# Tuning a helical minibinder against cysteine proteinase 1

The target was cysteine proteinase 1 from Entamoeba histolytica.

Target sequence: APKAVDWRKKGKVTPIRDQGNCGSCYTFGSIAALEGRLLIEKGGDSETLDLSEEHMVQCTREDGNNGCNGGLGSNVYNYIMENGIAKESDYPYTGSDSTCRSDVKAFAKIKSYNRVARNNEVELKAAISQGLVDVSIDASSVQFQLYKSGAYTDKQCKNNYFALNHEVCAVGYGVVDGKECWIVRNSWGTGWGEKGYINMVIEGNTCGVATDPLYPTGVEYL

Starting binder: MKLKEVLKKAIKMIEEAASADDEELEEIREYAIEEFEKYRKEFKNPKDSGKLLFKALQVLAALYTGDDDYEDYLEDFVELAEEVAEQ

Every structure and effect described here was computed by a predictive model rather than measured.

## Helix 3 and the glycine-rich loop

The first design made the changes G50->T + K51->Y + F54->E in the binder's helix 3. G50 had grazed target D63, G64 and N75, K51 had rested against E62 and G64, and F54 had covered N66, G70, G71 and L72. Against the starting template, it likely lost heavily on predicted binding. The model could not place the binder reliably, so the contacts offered no explanation, though burying a carboxylate in place of a phenyl ring could be costly.

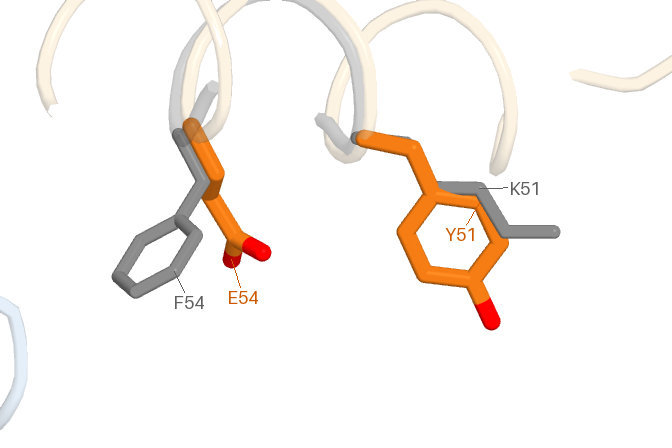
F54->E and K51->Y with the old binder laid onto the new pose, old side chains gray and new ones orange; target residues, blue in other close-ups, are too distant to draw. Only one of the repeated predictions is pictured each time, with dashes for its possible hydrogen bonds; only those that persist from model to model count as bonds in the text.

Next came A32->L + F54->Y + D67->S, where only F54, lying across the target's G70–L72 stretch, had made steady contact. In the prediction, the combination helped binding greatly, and it became the template. Y54 lay against target G64, G71 and L72, and binder E26 gained a hydrogen bond to N160. L32 and S67 stayed out of contact but might have steadied the fold, so the tyrosine could not take sole credit.

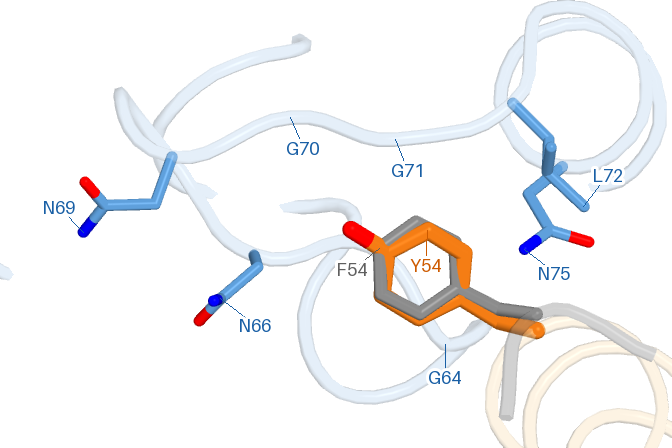
F54->Y beside target G64, N66, G70, G71 and L72.

R29->A + Y54->F + A81->V reversed that tyrosine, altered the noncontacting A81, and removed an arginine that had touched target Y161 and F162 and paired with D212. Per the model, this probably lowered affinity. A29 still reached both rings but had no salt bridge, and binder E26 lost its hydrogen bonds to N160 and the Y161 backbone. Helix 2 may have been less well seated.

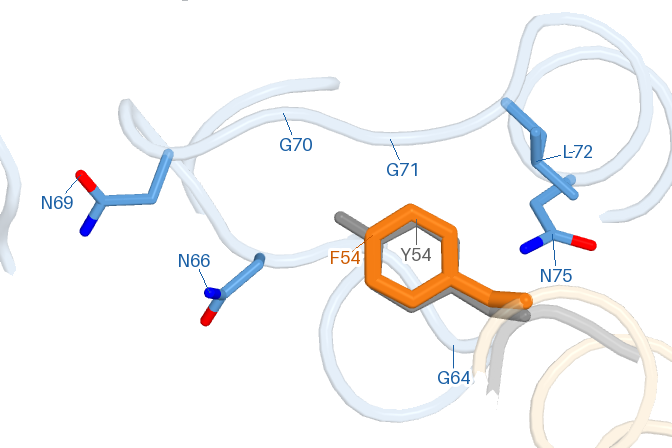
Y54->F beside target G64, G70, G71 and L72.

## Around target Y161 and F162

In L57->Y + A61->K + T65->H, the old leucine had touched target L72, the alanine had only brushed F162, and the threonine had no steady partner. The variant's predicted grip was tighter than before, making it the new template. Y57, K61 and H65 hydrogen-bonded to the target backbone at Y161, L164 and F162 respectively, and Y57 and K61 also leaned on F162. Longer polar side chains apparently reached a loop their predecessors had underused.

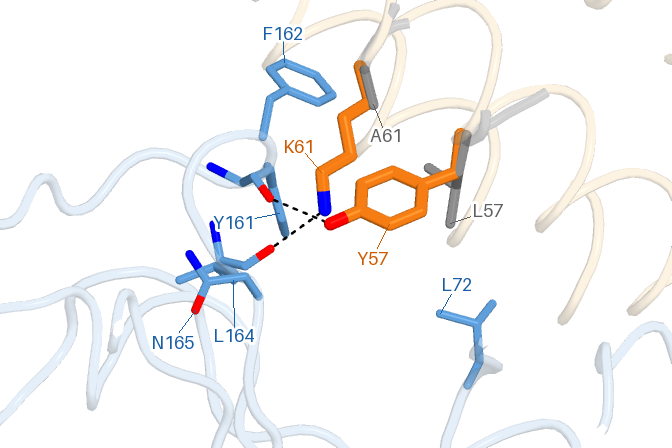
L57->Y and A61->K near target L72, Y161, F162 and L164.

R29->Y came alone. In this template R29 lay against target Y161 and F162 but no longer paired with D212. Predicted binding improved, and the change was carried forward. Y29 touched the same rings, suggesting that an aromatic suited them better than an unpaired charge. Elsewhere, the backbone of binder G50 and K51 gained hydrogen bonds to target N75 and D63 respectively, while Y57 lost its bond to Y161.

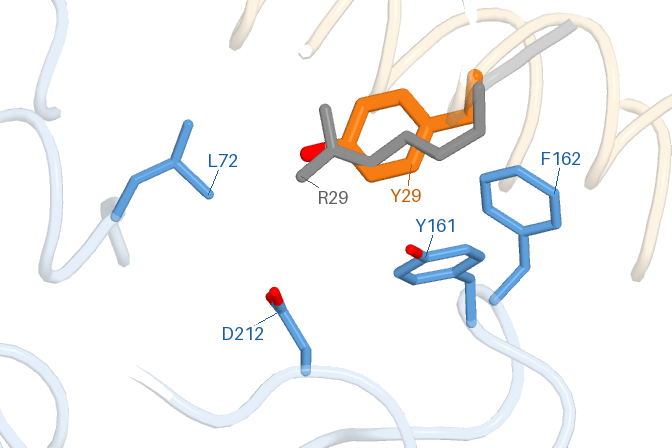
R29->Y among target L72, Y161, F162 and D212.

Y31->F + L53->K + E86->K changed two residues outside the interface and a leucine resting on target L72. The model expected binding to hold, and the template stayed. K53 hydrogen-bonded to target S74 and N75 but sat near the like-charged R115, so the new bonds and the repulsion may have cancelled.

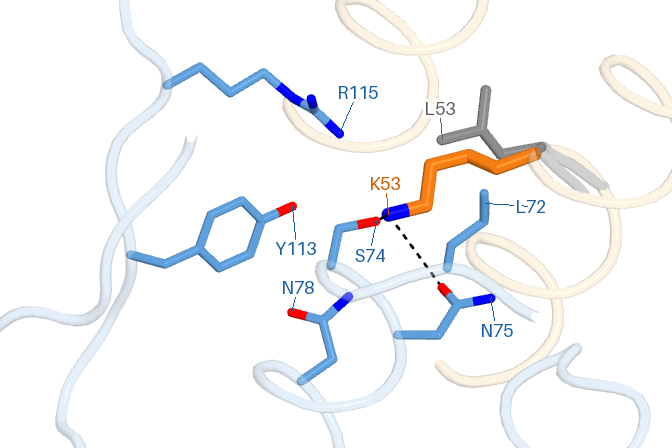
L53->K near target L72, S74, N75 and R115.

E26->F + Y29->V + Y57->M replaced three neighbours of target F162. Y29 had also touched Y161, while E26 had formed a salt bridge with R118 and hydrogen bonds to N160 and the Y161 backbone. Against the template, this design likely lost on computed binding. F26 kept only its contact with Y161, V29 still met both rings, and M57 had no steady partner. Losing the glutamate's polar network was a plausible cause, as was the smaller side chain at 29.

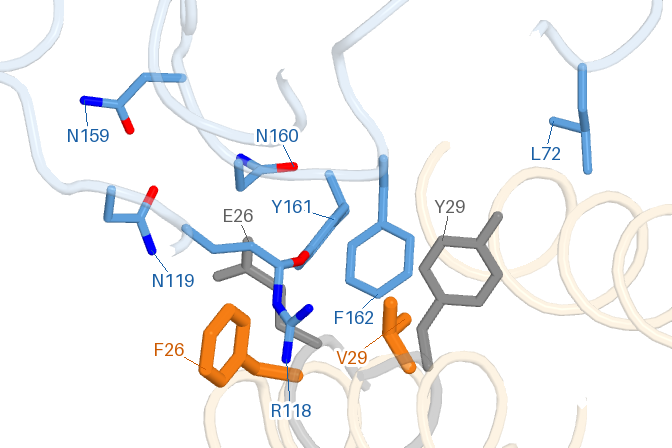
E26->F and Y29->V near target R118, N160, Y161 and F162.

## The acidic edge and the flanking loops

K47->Y replaced a lysine that had lain against target E62 and D63 and formed salt bridges with D63 and E82. When modelled, it hurt binding. Y47 touched all three acids as well as Y79, and hydrogen-bonded to N83. The broader contact apparently could not replace a positive charge on this acidic patch.

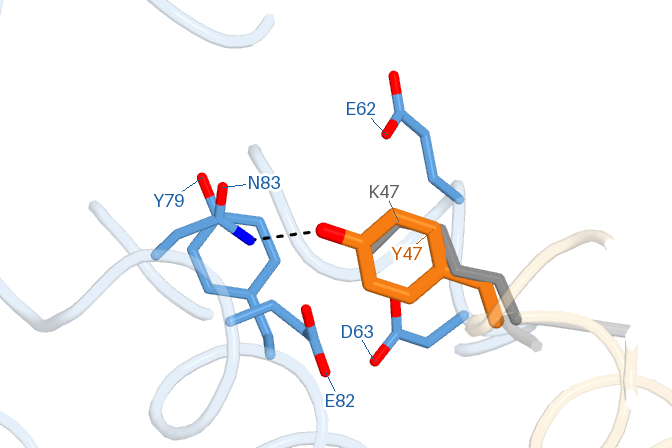
K47->Y among target E62, D63, Y79, E82 and N83.

E30->Y + Y54->L + Y64->T spanned the interface. E30 had paired with target R118, Y54 had covered G71 and L72 with a hydrogen bond to the G71 backbone, and Y64 had touched N160, F162 and A163. Per the model, affinity probably dropped. Y30 met R118 and Y161 without a salt bridge, L54 retained only L72, and T64 only F162. Thinner coverage of both target loops likely contributed.

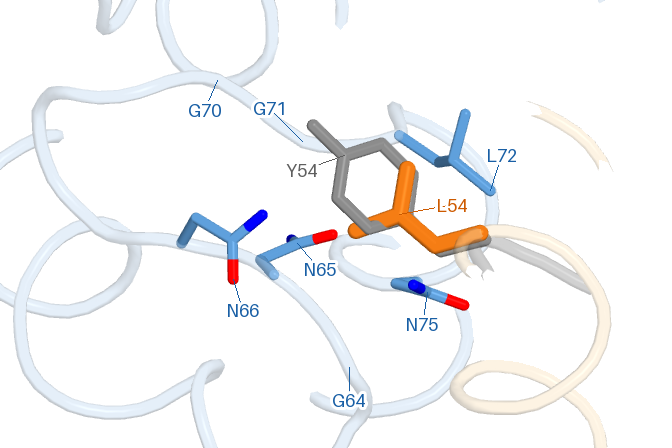
Y54->L beside target G64, N66, G70, G71 and L72.

In L25->V + K51->L + L60->W, both old leucines had touched target F162, while K51 had lain along E62 and G64, its backbone bonded to that of D63. The predicted grip was far looser than before. No dependable placement emerged, leaving the cause open. Tryptophan might have crowded F162, or leucine might have suited the acidic edge poorly.

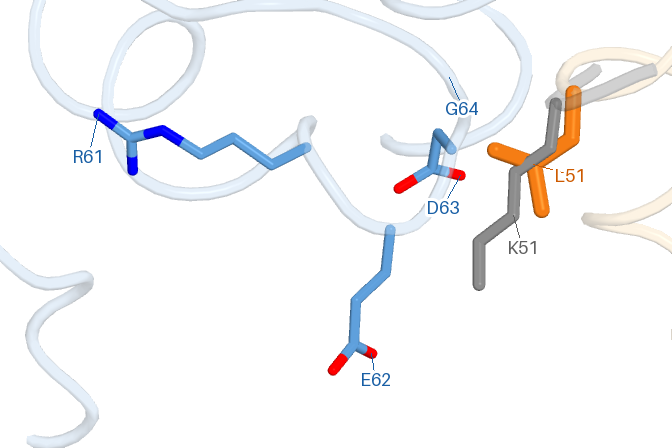
K51->L with target R61, E62, D63 and G64.

Y54->F + Y57->L + H65->T restored three starting residues. Y54 and H65 had bonded to the target backbone at G71 and F162, and Y57 had leaned on F162. Predicted binding held, and the template was kept. F54 still covered G71 and L72, L57 reached F162, and T65 fell out of contact. Those hydrogen bonds therefore looked dispensable, hinting that other changes, such as K61, had contributed to the earlier gains.

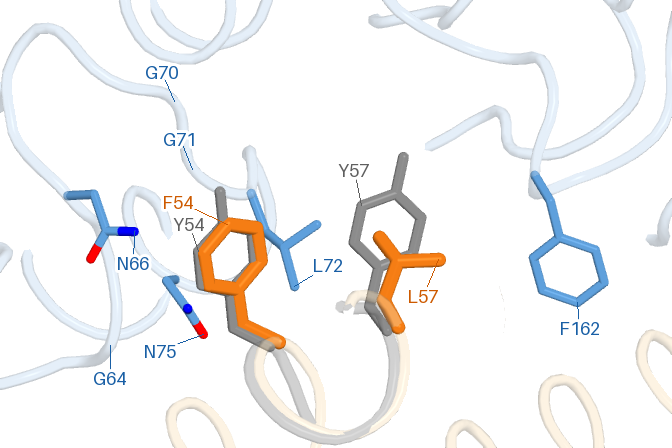
Y54->F and Y57->L near target G71, L72 and F162.

K51->H changed only the lysine lying along target E62 and G64. The model expected binding to fall. H51 kept the backbone hydrogen bond with D63 and the contact with G64, but no longer reached E62. A shorter, mostly neutral ring was probably a poorer partner for that glutamate.

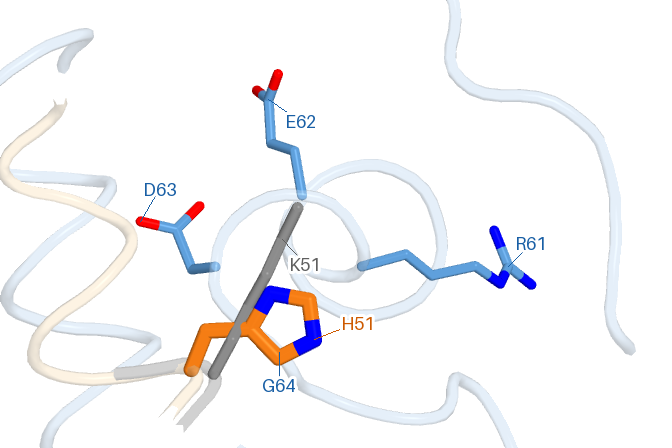
K51->H beside target R61, E62, D63 and G64.

K51->R + L60->M + Y64->L changed the same lysine, together with the leucine on target F162 and the tyrosine spanning N160, F162 and A163. Against the template, it likely lost by a wide margin in predicted binding. R51 kept E62 and G64 and bonded to the E62 backbone, and M60 still met F162. However, L64 touched only F162, and binder K61 slipped off that ring. The damage may thus have arisen around F162, though the arginine could not be cleared.

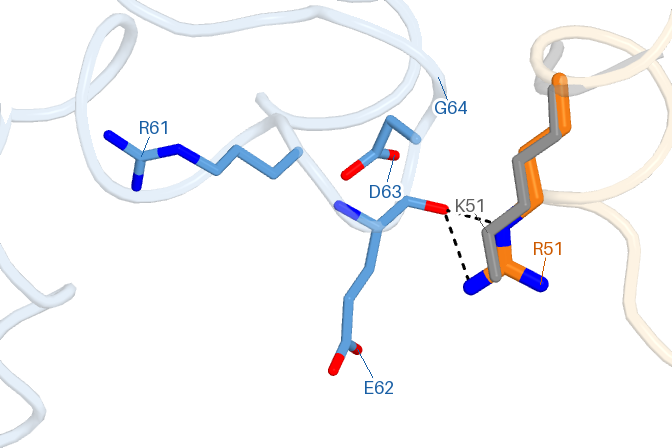
K51->R beside target R61, E62, D63 and G64.

## Helix 2, the target arginines and the periphery

I14->L + Y29->A + Y54->F involved a noncontacting isoleucine, the tyrosine on target Y161 and F162, and the tyrosine over G71 and L72. In the calculation, these changes hurt binding. F54 spread broadly over the glycine-rich loop, but A29 lost Y161, as did binder E26. Since F54 had been tolerated in another combination, the missing ring at 29 was the likelier cause.

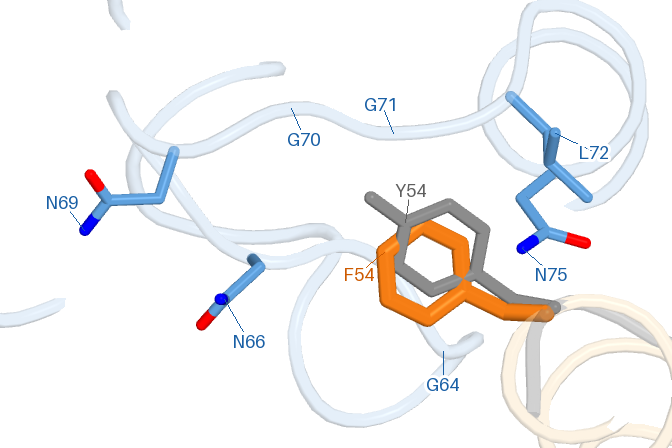
Y54->F among target G64, N66, G70, G71 and L72.

E26->F + E30->A + I33->Y replaced both glutamates paired with target R118 and an isoleucine touching R115 and Y161. Per the model, this probably lowered affinity sharply. F26 lay against R118 and Y161, and A30 hardly reached R118. Y33 hydrogen-bonded to Y113 and R115, but binder E37 lost its salt bridge with R115. Stripping both target arginines of their acidic partners probably outweighed the new bonds.

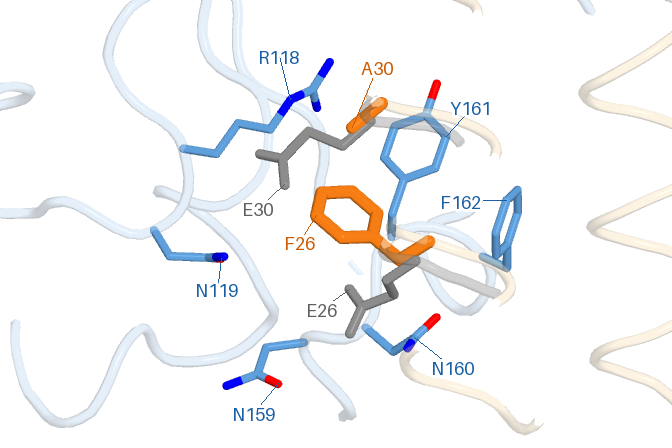
E26->F and E30->A near target R118, N160, Y161 and F162.

Y57->M, this time alone, replaced a ring resting on target F162. The predicted grip was no tighter or looser than before, and the template stood. M57 merely skimmed L72, while binder Y54 gained contact with G64, N66 and G70. Position 57 seemed permissive, which pointed to positions 26 and 29 for the earlier loss involving this methionine.

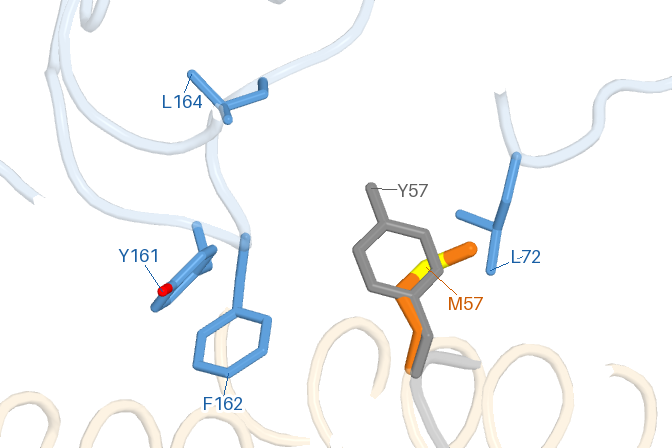
Y57->M near target L72, Y161, F162 and L164.

K8->E reversed a charge on helix 1 that had no steady contact with the target. Computed binding held, and the change was not kept. E8 likewise found no partner, as one would expect of a position away from the interface.

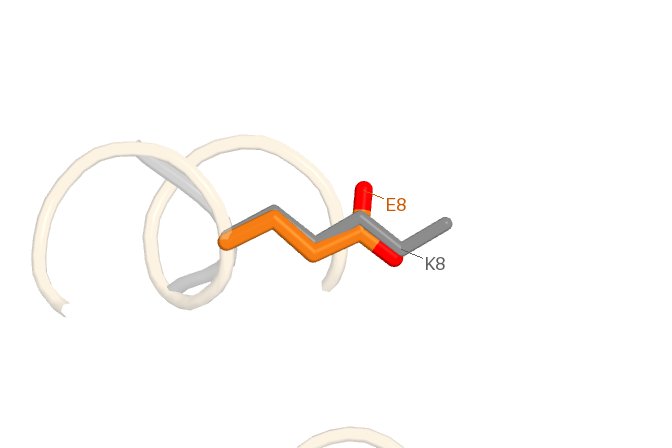
K8->E, with no target residue near enough to draw.

## The interface as a whole

The best design was the template reached with R29->Y, carrying R29->Y + A32->L + F54->Y + L57->Y + A61->K + T65->H + D67->S. It was predicted to bind far better than the start, with a confidently modelled interface.

Final binder: MKLKEVLKKAIKMIEEAASADDEELEEIYEYLIEEFEKYRKEFKNPKDSGKLLYKAYQVLKALYHGSDDYEDYLEDFVELAEEVAEQ

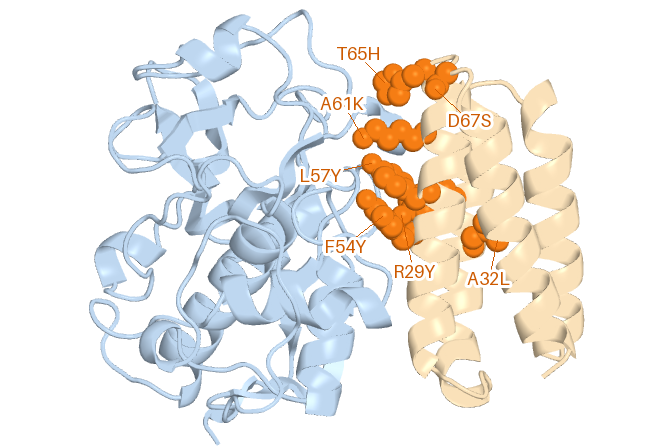
The final complex, with the target pale blue, the binder pale orange and side chains that differ from the start as orange spheres.

The predictions favored a binder that surrounded target Y161 and F162 with aromatic and aliphatic side chains. Tyrosine at binder position 29 had the clearest support, having helped on its own. L25, L60, K61 and Y64 completed the enclosure, though they were changed only in combinations. Over target G71 and L72, the favored designs had an aromatic at 54, apparently either tyrosine or phenylalanine. Positions 53, 57 and 65 seemed more forgiving.

Around that core, the predictions favored complementary charge: glutamates at binder 26 and 30 for target R118 and at 37 for R115, and lysines at 47 and 51 for the acidic edge formed by E62, D63 and E82. They argued directly against putting tyrosine at 47 or histidine at 51. Less directly, from combined changes, they argued against removing the acids at 26 and 30 or shrinking the rings at 29, 54 and 64.